The site on this bacterial DUF2493 domain-containing protein posed a mixed chemical problem. Its helices placed basic side chains right beside an acidic one, while the neighbouring strands exposed aromatic and aliphatic groups, so an antibody Fv had to accommodate opposite charges and a greasy surface within one footprint.

Target sequence: MRVIIAGSRTCTDFQLVESAIAASGFVITRIISGGAKGVDQAGEQWARRNDIPIERFDPDWKRFGRGAGPMRNREMAQNADALIAIWDGKSKGTHNMIDLAKRQGLEVFIYPL

Starting Fv: VH: QVQLQESGAEVMKPGASVKISCKATGYKFTNNFSEWVKQRPGHGLEWIGEIYPNFNRPYYNEKFKGKATFTADTSSNTAYMQLSSLTSEDSAVYYCARYEKAEEYWGQGTTLTVSS VL: DIELTQSPATLSVTPGDSVSLSCRASQSVGDFIHWYQQKSHESPRLLIKYANRPVSGIPSRFSGSGSGTDFTLSINSVETEDFGMYFCQQFLVGPYTFGGGTKLEIK

Modelled complex:
Amino acid sequence: MRVIIAGSRTCTDFQLVESAIAASGFVITRIISGGAKGVDQAGEQWARRNDIPIERFDPDWKRFGRGAGPMRNREMAQNADALIAIWDGKSKGTHNMIDLAKRQGLEVFIYPL
Amino acid sequence: QVQLQESGAEVMKPGASVKISCKATGYKFTNNFSEWVKQRPGHGLEWIGEIYPNFNRPYYNEKFKGKATFTADTSSNTAYMQLSSLTSEDSAVYYCARYEKAEEYWGQGTTLTVSS
Amino acid sequence: DIELTQSPATLSVTPGDSVSLSCRASQSVGDFIHWYQQKSHESPRLLIKYANRPVSGIPSRFSGSGSGTDFTLSINSVETEDFGMYFCQQFLVGPYTFGGGTKLEIK
Repeated sequence: MRVIIAGSRTCTDFQLVESAIAASGFVITRIISGGAKGVDQAGEQWARRNDIPIERFDPDWKRFGRGAGPMRNREMAQNADALIAIWDGKSKGTHNMIDLAKRQGLEVFIYPL
Repeated sequence: QVQLQESGAEVMKPGASVKISCKATGYKFTNNFSEWVKQRPGHGLEWIGEIYPNFNRPYYNEKFKGKATFTADTSSNTAYMQLSSLTSEDSAVYYCARYEKAEEYWGQGTTLTVSS
Repeated sequence: DIELTQSPATLSVTPGDSVSLSCRASQSVGDFIHWYQQKSHESPRLLIKYANRPVSGIPSRFSGSGSGTDFTLSINSVETEDFGMYFCQQFLVGPYTFGGGTKLEIK
């Protein structure tokens, strides 16, 4: 599966990301990353350690301003099969990723932060 | 084929609480997301929030925090919304909705009437 | 919260007429607009995704356009089954909000 790993920009806990991947039961063949600090980059680190390709989608703040995050998240969802979200249940950015994945028909696994 | 069946219409007194259920049948997805929407004549549609059963933490529209409480029972494939401290403003049709493979499915609606 | 203003509130037409329904956002929502149809005594049904992408199985007479703040749902040659309520929804920024709706009714 092509899997998005998304969550808090302040969570750098690689072991938490590893646990979330294991708990998901997803067979990962590619990581789809938003490139943000925290969970996104920890997911990229996991991919490098496991010899898994990474496809990165950076927000285009110049073109889209405030909409750059949601536009990047929509593009990620269009290129993925599943989402692993490490989420406190409150973050609006992580909720946006979850919502767009849901609307795109991805499999969604939410791991508590 | 997914079908969402909501509980029947309710007539309640101000100050009471009510619990509306939404049961999915024909449902085989691994993730069970349930959204809730309020509809009053002249006020359109209002998104109340959603619950992710496997995560079991509701996500509310701030306007409905303290009014609505979501729960889910994965063994019965049923989502619940409790509305507390009812007022006439809570009189509405309430819908549950779920996604399956990018398709959105809606319950038939539950009419709630709050009257003295 | 992002407010969506739909106009007109009511649109009275004869079958065969072509119509346009307006949805205006209080701030830019990009193309993050869905359109819903709700017939009398029925739940809403998703018609158009992302401003201009019809849902599979929706009649070709339905189309959507616009981006940013101004959006239009068009129905070419209205049929009797098309009468009912039409809502737009924005989902760029939470809380997600709906417009007040346009009632399409027989003249």

All structures were modelled, and every effect came from comparing predicted interfaces rather than from measurement. Numbering is sequential along each chain. Binder residues are marked heavy or light, and unmarked residues belong to the target. Each step edited the parent sequence, meaning the best design up to that point.

Heavy A102->T, in CDR-H3, gave a poorer predicted binder. Threonine lay against target Q104 as alanine had, but light H34 no longer packed against R103. The branched side chain added no new partner and may have disturbed the fit nearby.

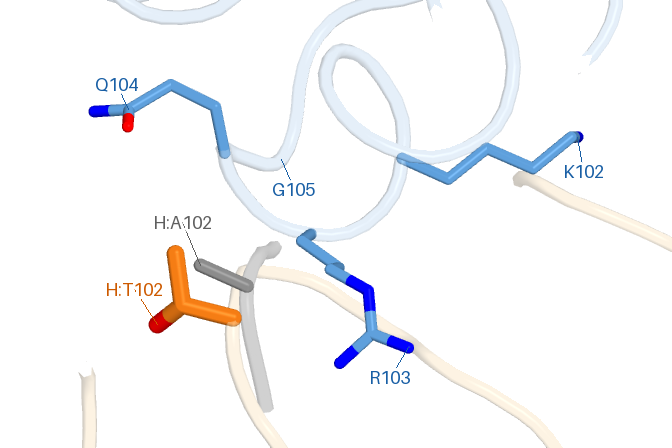
Heavy A102->T beside target K102, R103, Q104 and G105, with the old side chain in gray, the new one in orange and target residues in blue. In every panel, a dashed line is a polar contact in that particular model; some don't hold up in repeat predictions, and the text doesn't count them.

Light F32->T/F91->Y, in CDR-L1 and CDR-L3, also made the Fv a poorer predicted binder. Light F32 had covered target P70, M71, R74 and L100, whereas threonine reached only R74. Tyrosine at light 91 kept R103 but let go of L100. The pose shifted, and heavy E35 and heavy E50 switched their salt bridges from K102 to R103. Uncovering the hydrophobic patch around L100 was a likely cost, though neither edit was tested alone.

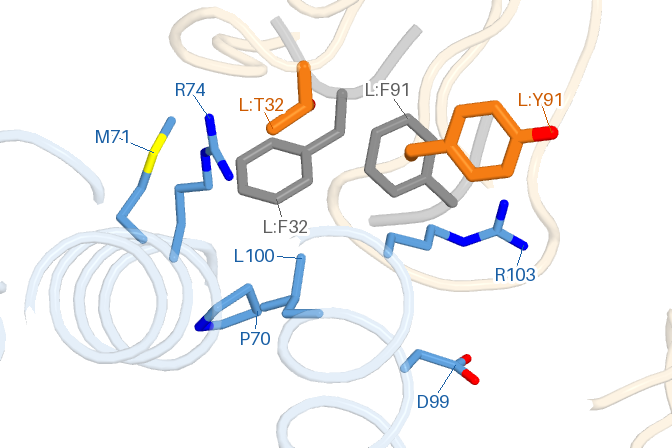
Light F32->T/F91->Y with target P70, M71, R74, L100 and R103.

With heavy F55->D, in CDR-H2, the design became a far poorer predicted binder. The phenylalanine had rested on target W87, G89, I110 and P112, and the variant could not be placed reliably on the target. A carboxylate is costly to strip of water and probably suited this nonpolar patch badly.

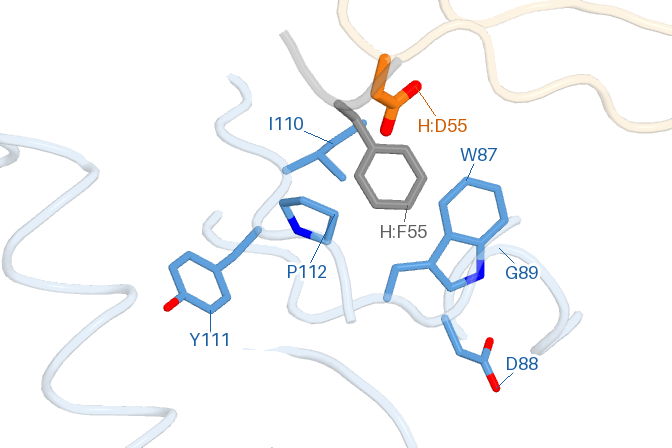
Heavy F55->D with target W87, G89, I110 and P112.

Heavy R57->T/K101->F, in CDR-H2 and CDR-H3, produced a far poorer predicted binder. Heavy R57 had donated a hydrogen bond to the backbone of target D88, while heavy K101 had only grazed G105. No trustworthy binding mode emerged, so there were no new contacts to show which edit did the damage.

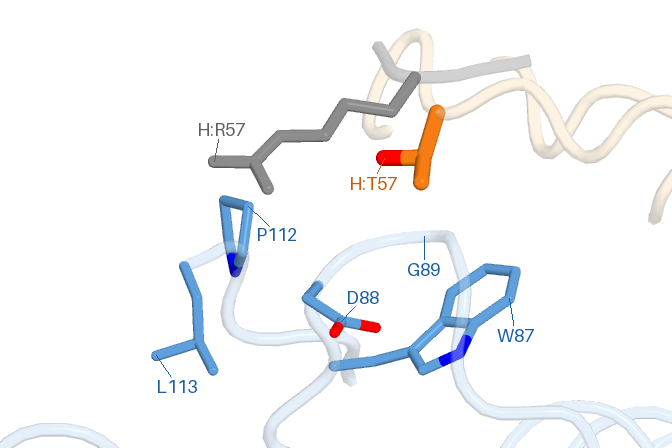
Heavy R57->T with target W87, D88, G89, P112 and L113.

The next step, heavy N31->T/R57->Y, yielded a poorer predicted binder. In CDR-H1, heavy N31 had brushed target V108 and F109, and threonine found no stable partner. Tyrosine at heavy 57 traded the hydrogen bond to the D88 backbone for one to the L113 backbone and spread over W87, D88, G89 and P112. Meanwhile heavy F55 lost W87 and G89, and heavy Y59 lost K90, suggesting that the new ring gained its contacts at its neighbours' expense.

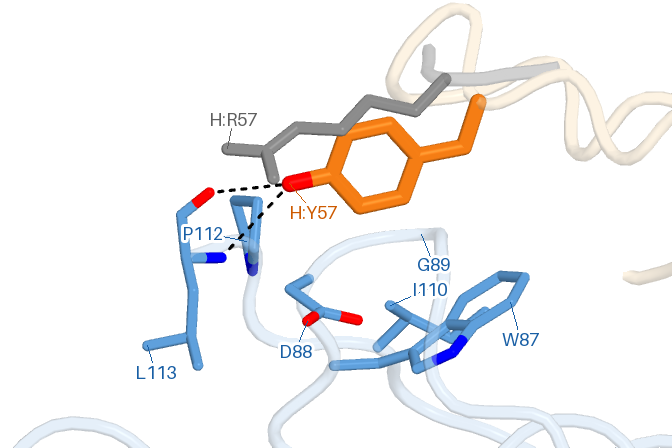
Heavy R57->Y with target W87, D88, G89, P112 and L113.

Heavy E50->P/light F32->W was a far poorer predicted binder than the parent sequence. Heavy E50, in CDR-H2, had formed a hydrogen bond with target H95 and a salt bridge with K102. Proline could supply neither and scarcely reached H95. Tryptophan at light 32 kept P70, R74 and L100 but missed M71, while light H34 came away from R103 and light F91 from L100. Losing the glutamate plausibly mattered, but the bulkier ring may have shared the blame.

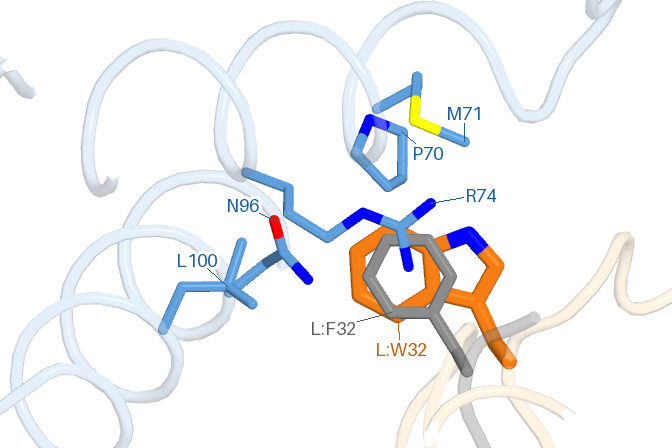
Light F32->W with target P70, M71, R74 and L100.

Light Y96->E, in CDR-L3, gave a better predicted binder. The tyrosine had leaned on target H95 and D99 and hydrogen-bonded to D99. Glutamate instead formed a salt bridge with R103, which also gained a hydrogen bond from light Q89. Pairing with the arginine apparently outweighed both the lost ring contacts and the repulsion from nearby D99. The edit entered the parent sequence.

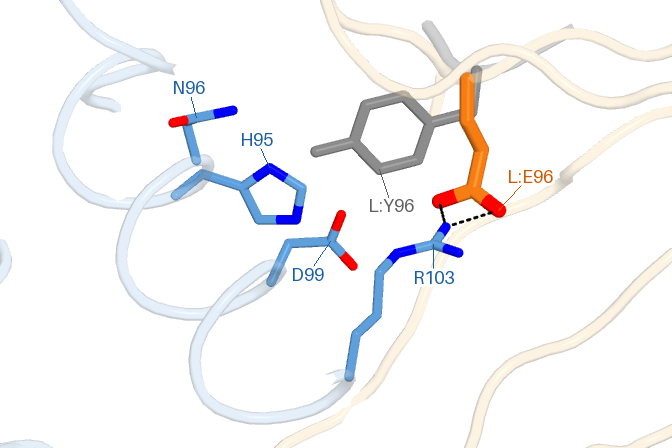
Light Y96->E with target H95, N96, D99 and R103.

On that background, heavy N31->R/R57->I made a better predicted binder again. Where heavy N31 had only skimmed target V108, the longer arginine lay against S24 and F109 and hydrogen-bonded to the S24 backbone. Isoleucine at heavy 57 gave up the bond to D88 and settled on W87, I110 and P112, a nonpolar side chain on a nonpolar patch. Heavy F55 lost I110, but heavy F33 picked up I98 and I110, and heavy K28 formed a salt bridge with E107. Both edits were carried forward, their separate shares unknown.

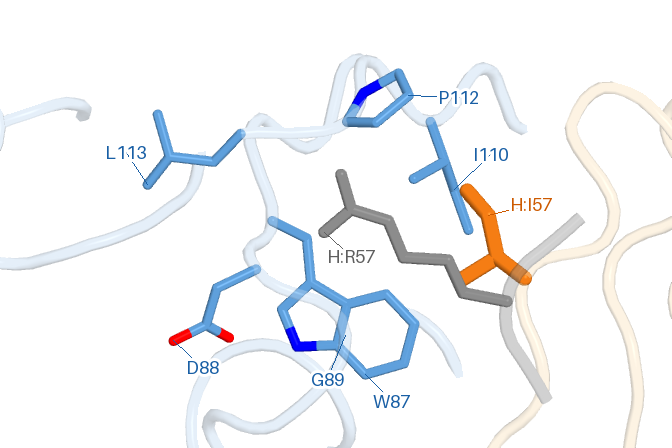
Heavy R57->I with target W87, D88, I110 and P112.

After heavy K101->R, the Fv was neither a better nor a poorer predicted binder. Arginine kept the positive charge and, like lysine, made only glancing contact with target G105, as suited a position at the rim of the interface. The parent sequence retained lysine.

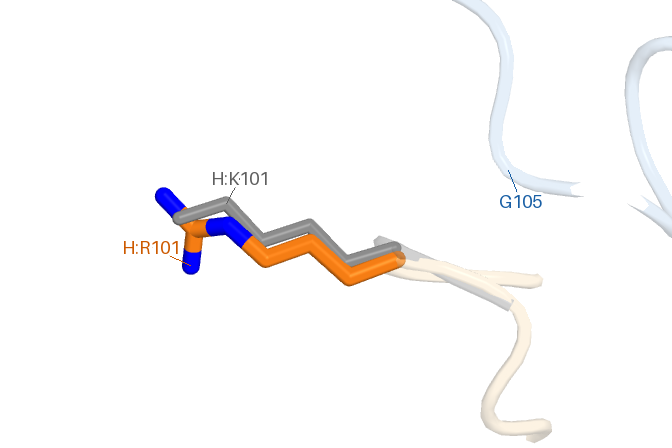
Heavy K101->R with target G105.

Heavy N54->Y, in CDR-H2, left a comparable predicted binder and was not kept. The ring packed against target F109, which asparagine had hardly reached, and heavy F55 regained I110, while the salt bridge from heavy K28 to E107 disappeared. The added contact brought no net benefit.

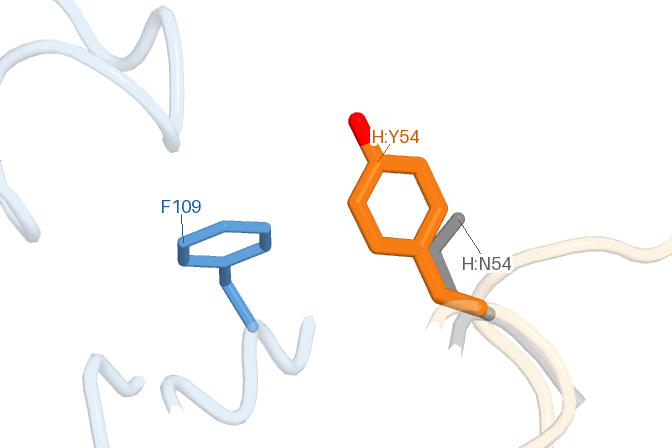
Heavy N54->Y with target F109.

Light D31->E, in CDR-L1, was about as good a predicted binder as the parent sequence. Either acid formed a salt bridge with target R74, suggesting that this pairing tolerated a change in length. Heavy K28 again parted from E107 without evident cost. Aspartate stayed.

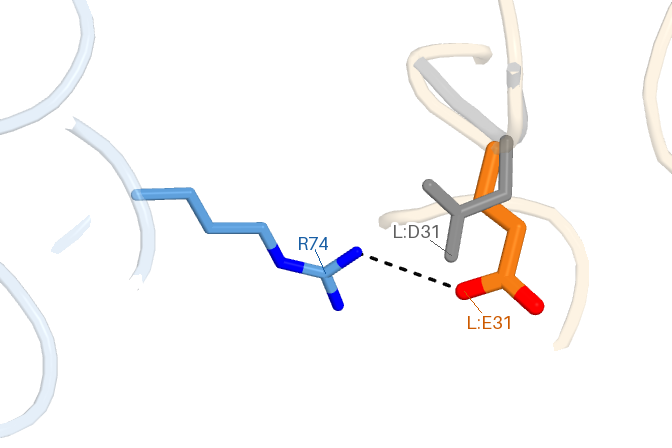
Light D31->E with target R74.

Light Y50->K, in CDR-L2, resulted in a poorer predicted binder. Tyrosine had lain against target R74, whereas lysine made only marginal contact with R74, Q78 and Q104. An unfavourable approach of light R53 to R74 went away, as did the heavy K28 salt bridge. The likely problem was replacing a flat packing surface with a flexible positive charge beside an arginine.

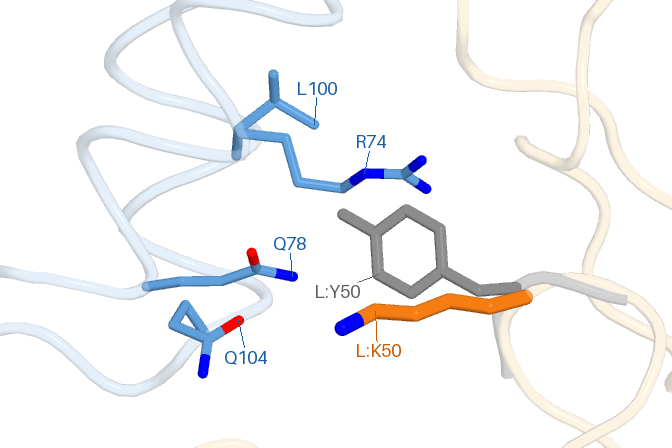
Light Y50->K with target R74, Q78, L100 and Q104.

Heavy Y59->G/light L92->P turned the design into a far poorer predicted binder. Heavy Y59, in CDR-H2, had spanned target W87, K90 and H95, and glycine held none of them. Heavy Y52 also lost its packing on F109 and its hydrogen bond to the I110 backbone. In CDR-L3, proline still met P70 as leucine had. The contacts therefore pointed to the missing tyrosine, though a backbone effect of proline could not be excluded.

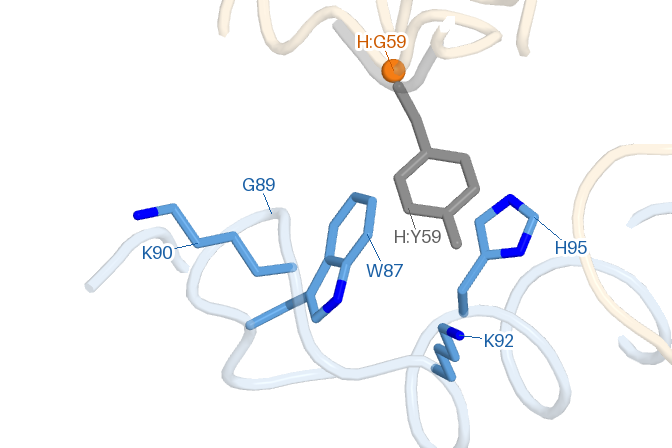
Heavy Y59->G with target W87, K90 and H95.

From heavy R31->I/light F91->D came a far poorer predicted binder. Isoleucine lost the arginine's hold on target S24 and F109, and heavy Y52 again lost its F109 contact and its bond to I110. Aspartate at light 91 formed a salt bridge with R103, but gave up ring packing on L100 and R103 and sat close to D99. With light E96 already there, another acid may have been too much, though the two edits could not be separated.

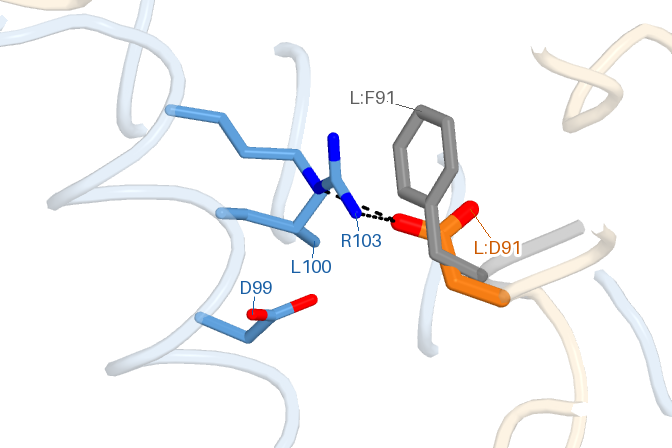
Light F91->D with target D99, L100 and R103.

Heavy F55->N gave an essentially unchanged predicted binder and was not adopted. In this parent sequence the ring lay on target F109 and P112, while asparagine only brushed I110 and P112, and the heavy K28 salt bridge was lost. The contrast with the earlier aspartate could reflect asparagine's lack of charge, or the fact that heavy I57 now covered W87, I110 and P112.

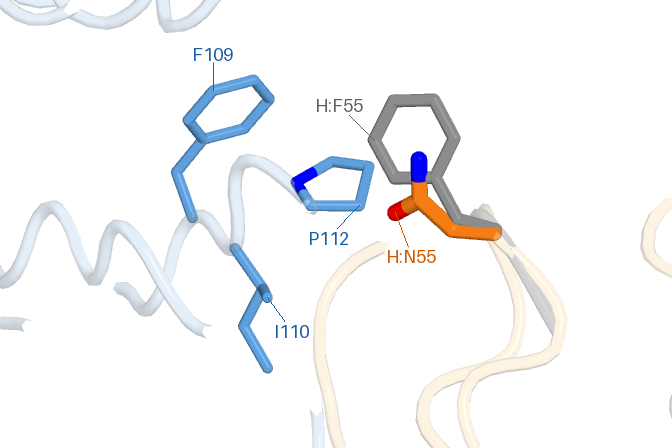
Heavy F55->N with target F109, I110 and P112.

The best design combined light Y96->E with heavy N31->R/R57->I. It was a far better predicted binder than the starting Fv, and its interface was modelled with confidence.

Final sequence: VH: QVQLQESGAEVMKPGASVKISCKATGYKFTRNFSEWVKQRPGHGLEWIGEIYPNFNIPYYNEKFKGKATFTADTSSNTAYMQLSSLTSEDSAVYYCARYEKAEEYWGQGTTLTVSS VL: DIELTQSPATLSVTPGDSVSLSCRASQSVGDFIHWYQQKSHESPRLLIKYANRPVSGIPSRFSGSGSGTDFTLSINSVETEDFGMYFCQQFLVGPETFGGGTKLEIK

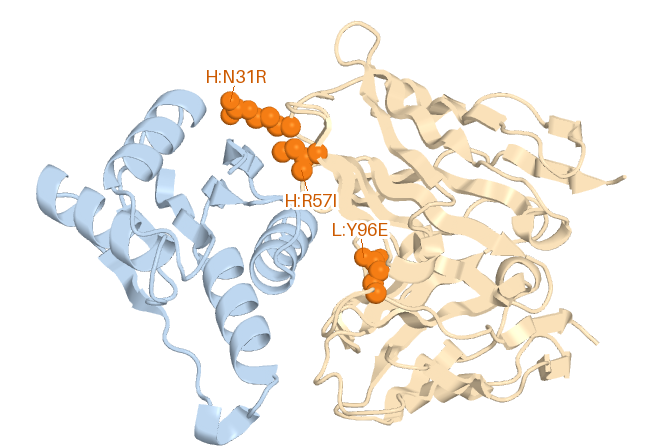
The whole final complex, with the target in pale blue, the binder in pale orange and the side chains that differ from the start as orange spheres.

The predictions favoured a binder that met the target's basic residues with acids: light E96 at R103, heavy E35 and heavy E50 at K102, and either aspartate or glutamate at light 31 for R74. They favoured aromatic rings around those pairs, with light F32 and light F91 over L100, light Y50 against R74 and heavy Y59 across W87, K90 and H95, although only light Y50 was tested alone. Along the strands, the preferred combination was a compact hydrophobe at heavy 57 and a long hydrogen-bond donor at heavy 31, with heavy Y52 bonding to the target backbone.

Tyrosine at heavy 54, arginine at heavy 101 and, with heavy I57 present, asparagine at heavy 55 made little predicted difference, and the salt bridge to E107 appeared dispensable. The predictions went against aspartate at heavy 55, lysine facing R74, threonine at heavy 102, and combinations that removed heavy E50 or the rings covering L100 and H95 at light 32, light 91 and heavy 59.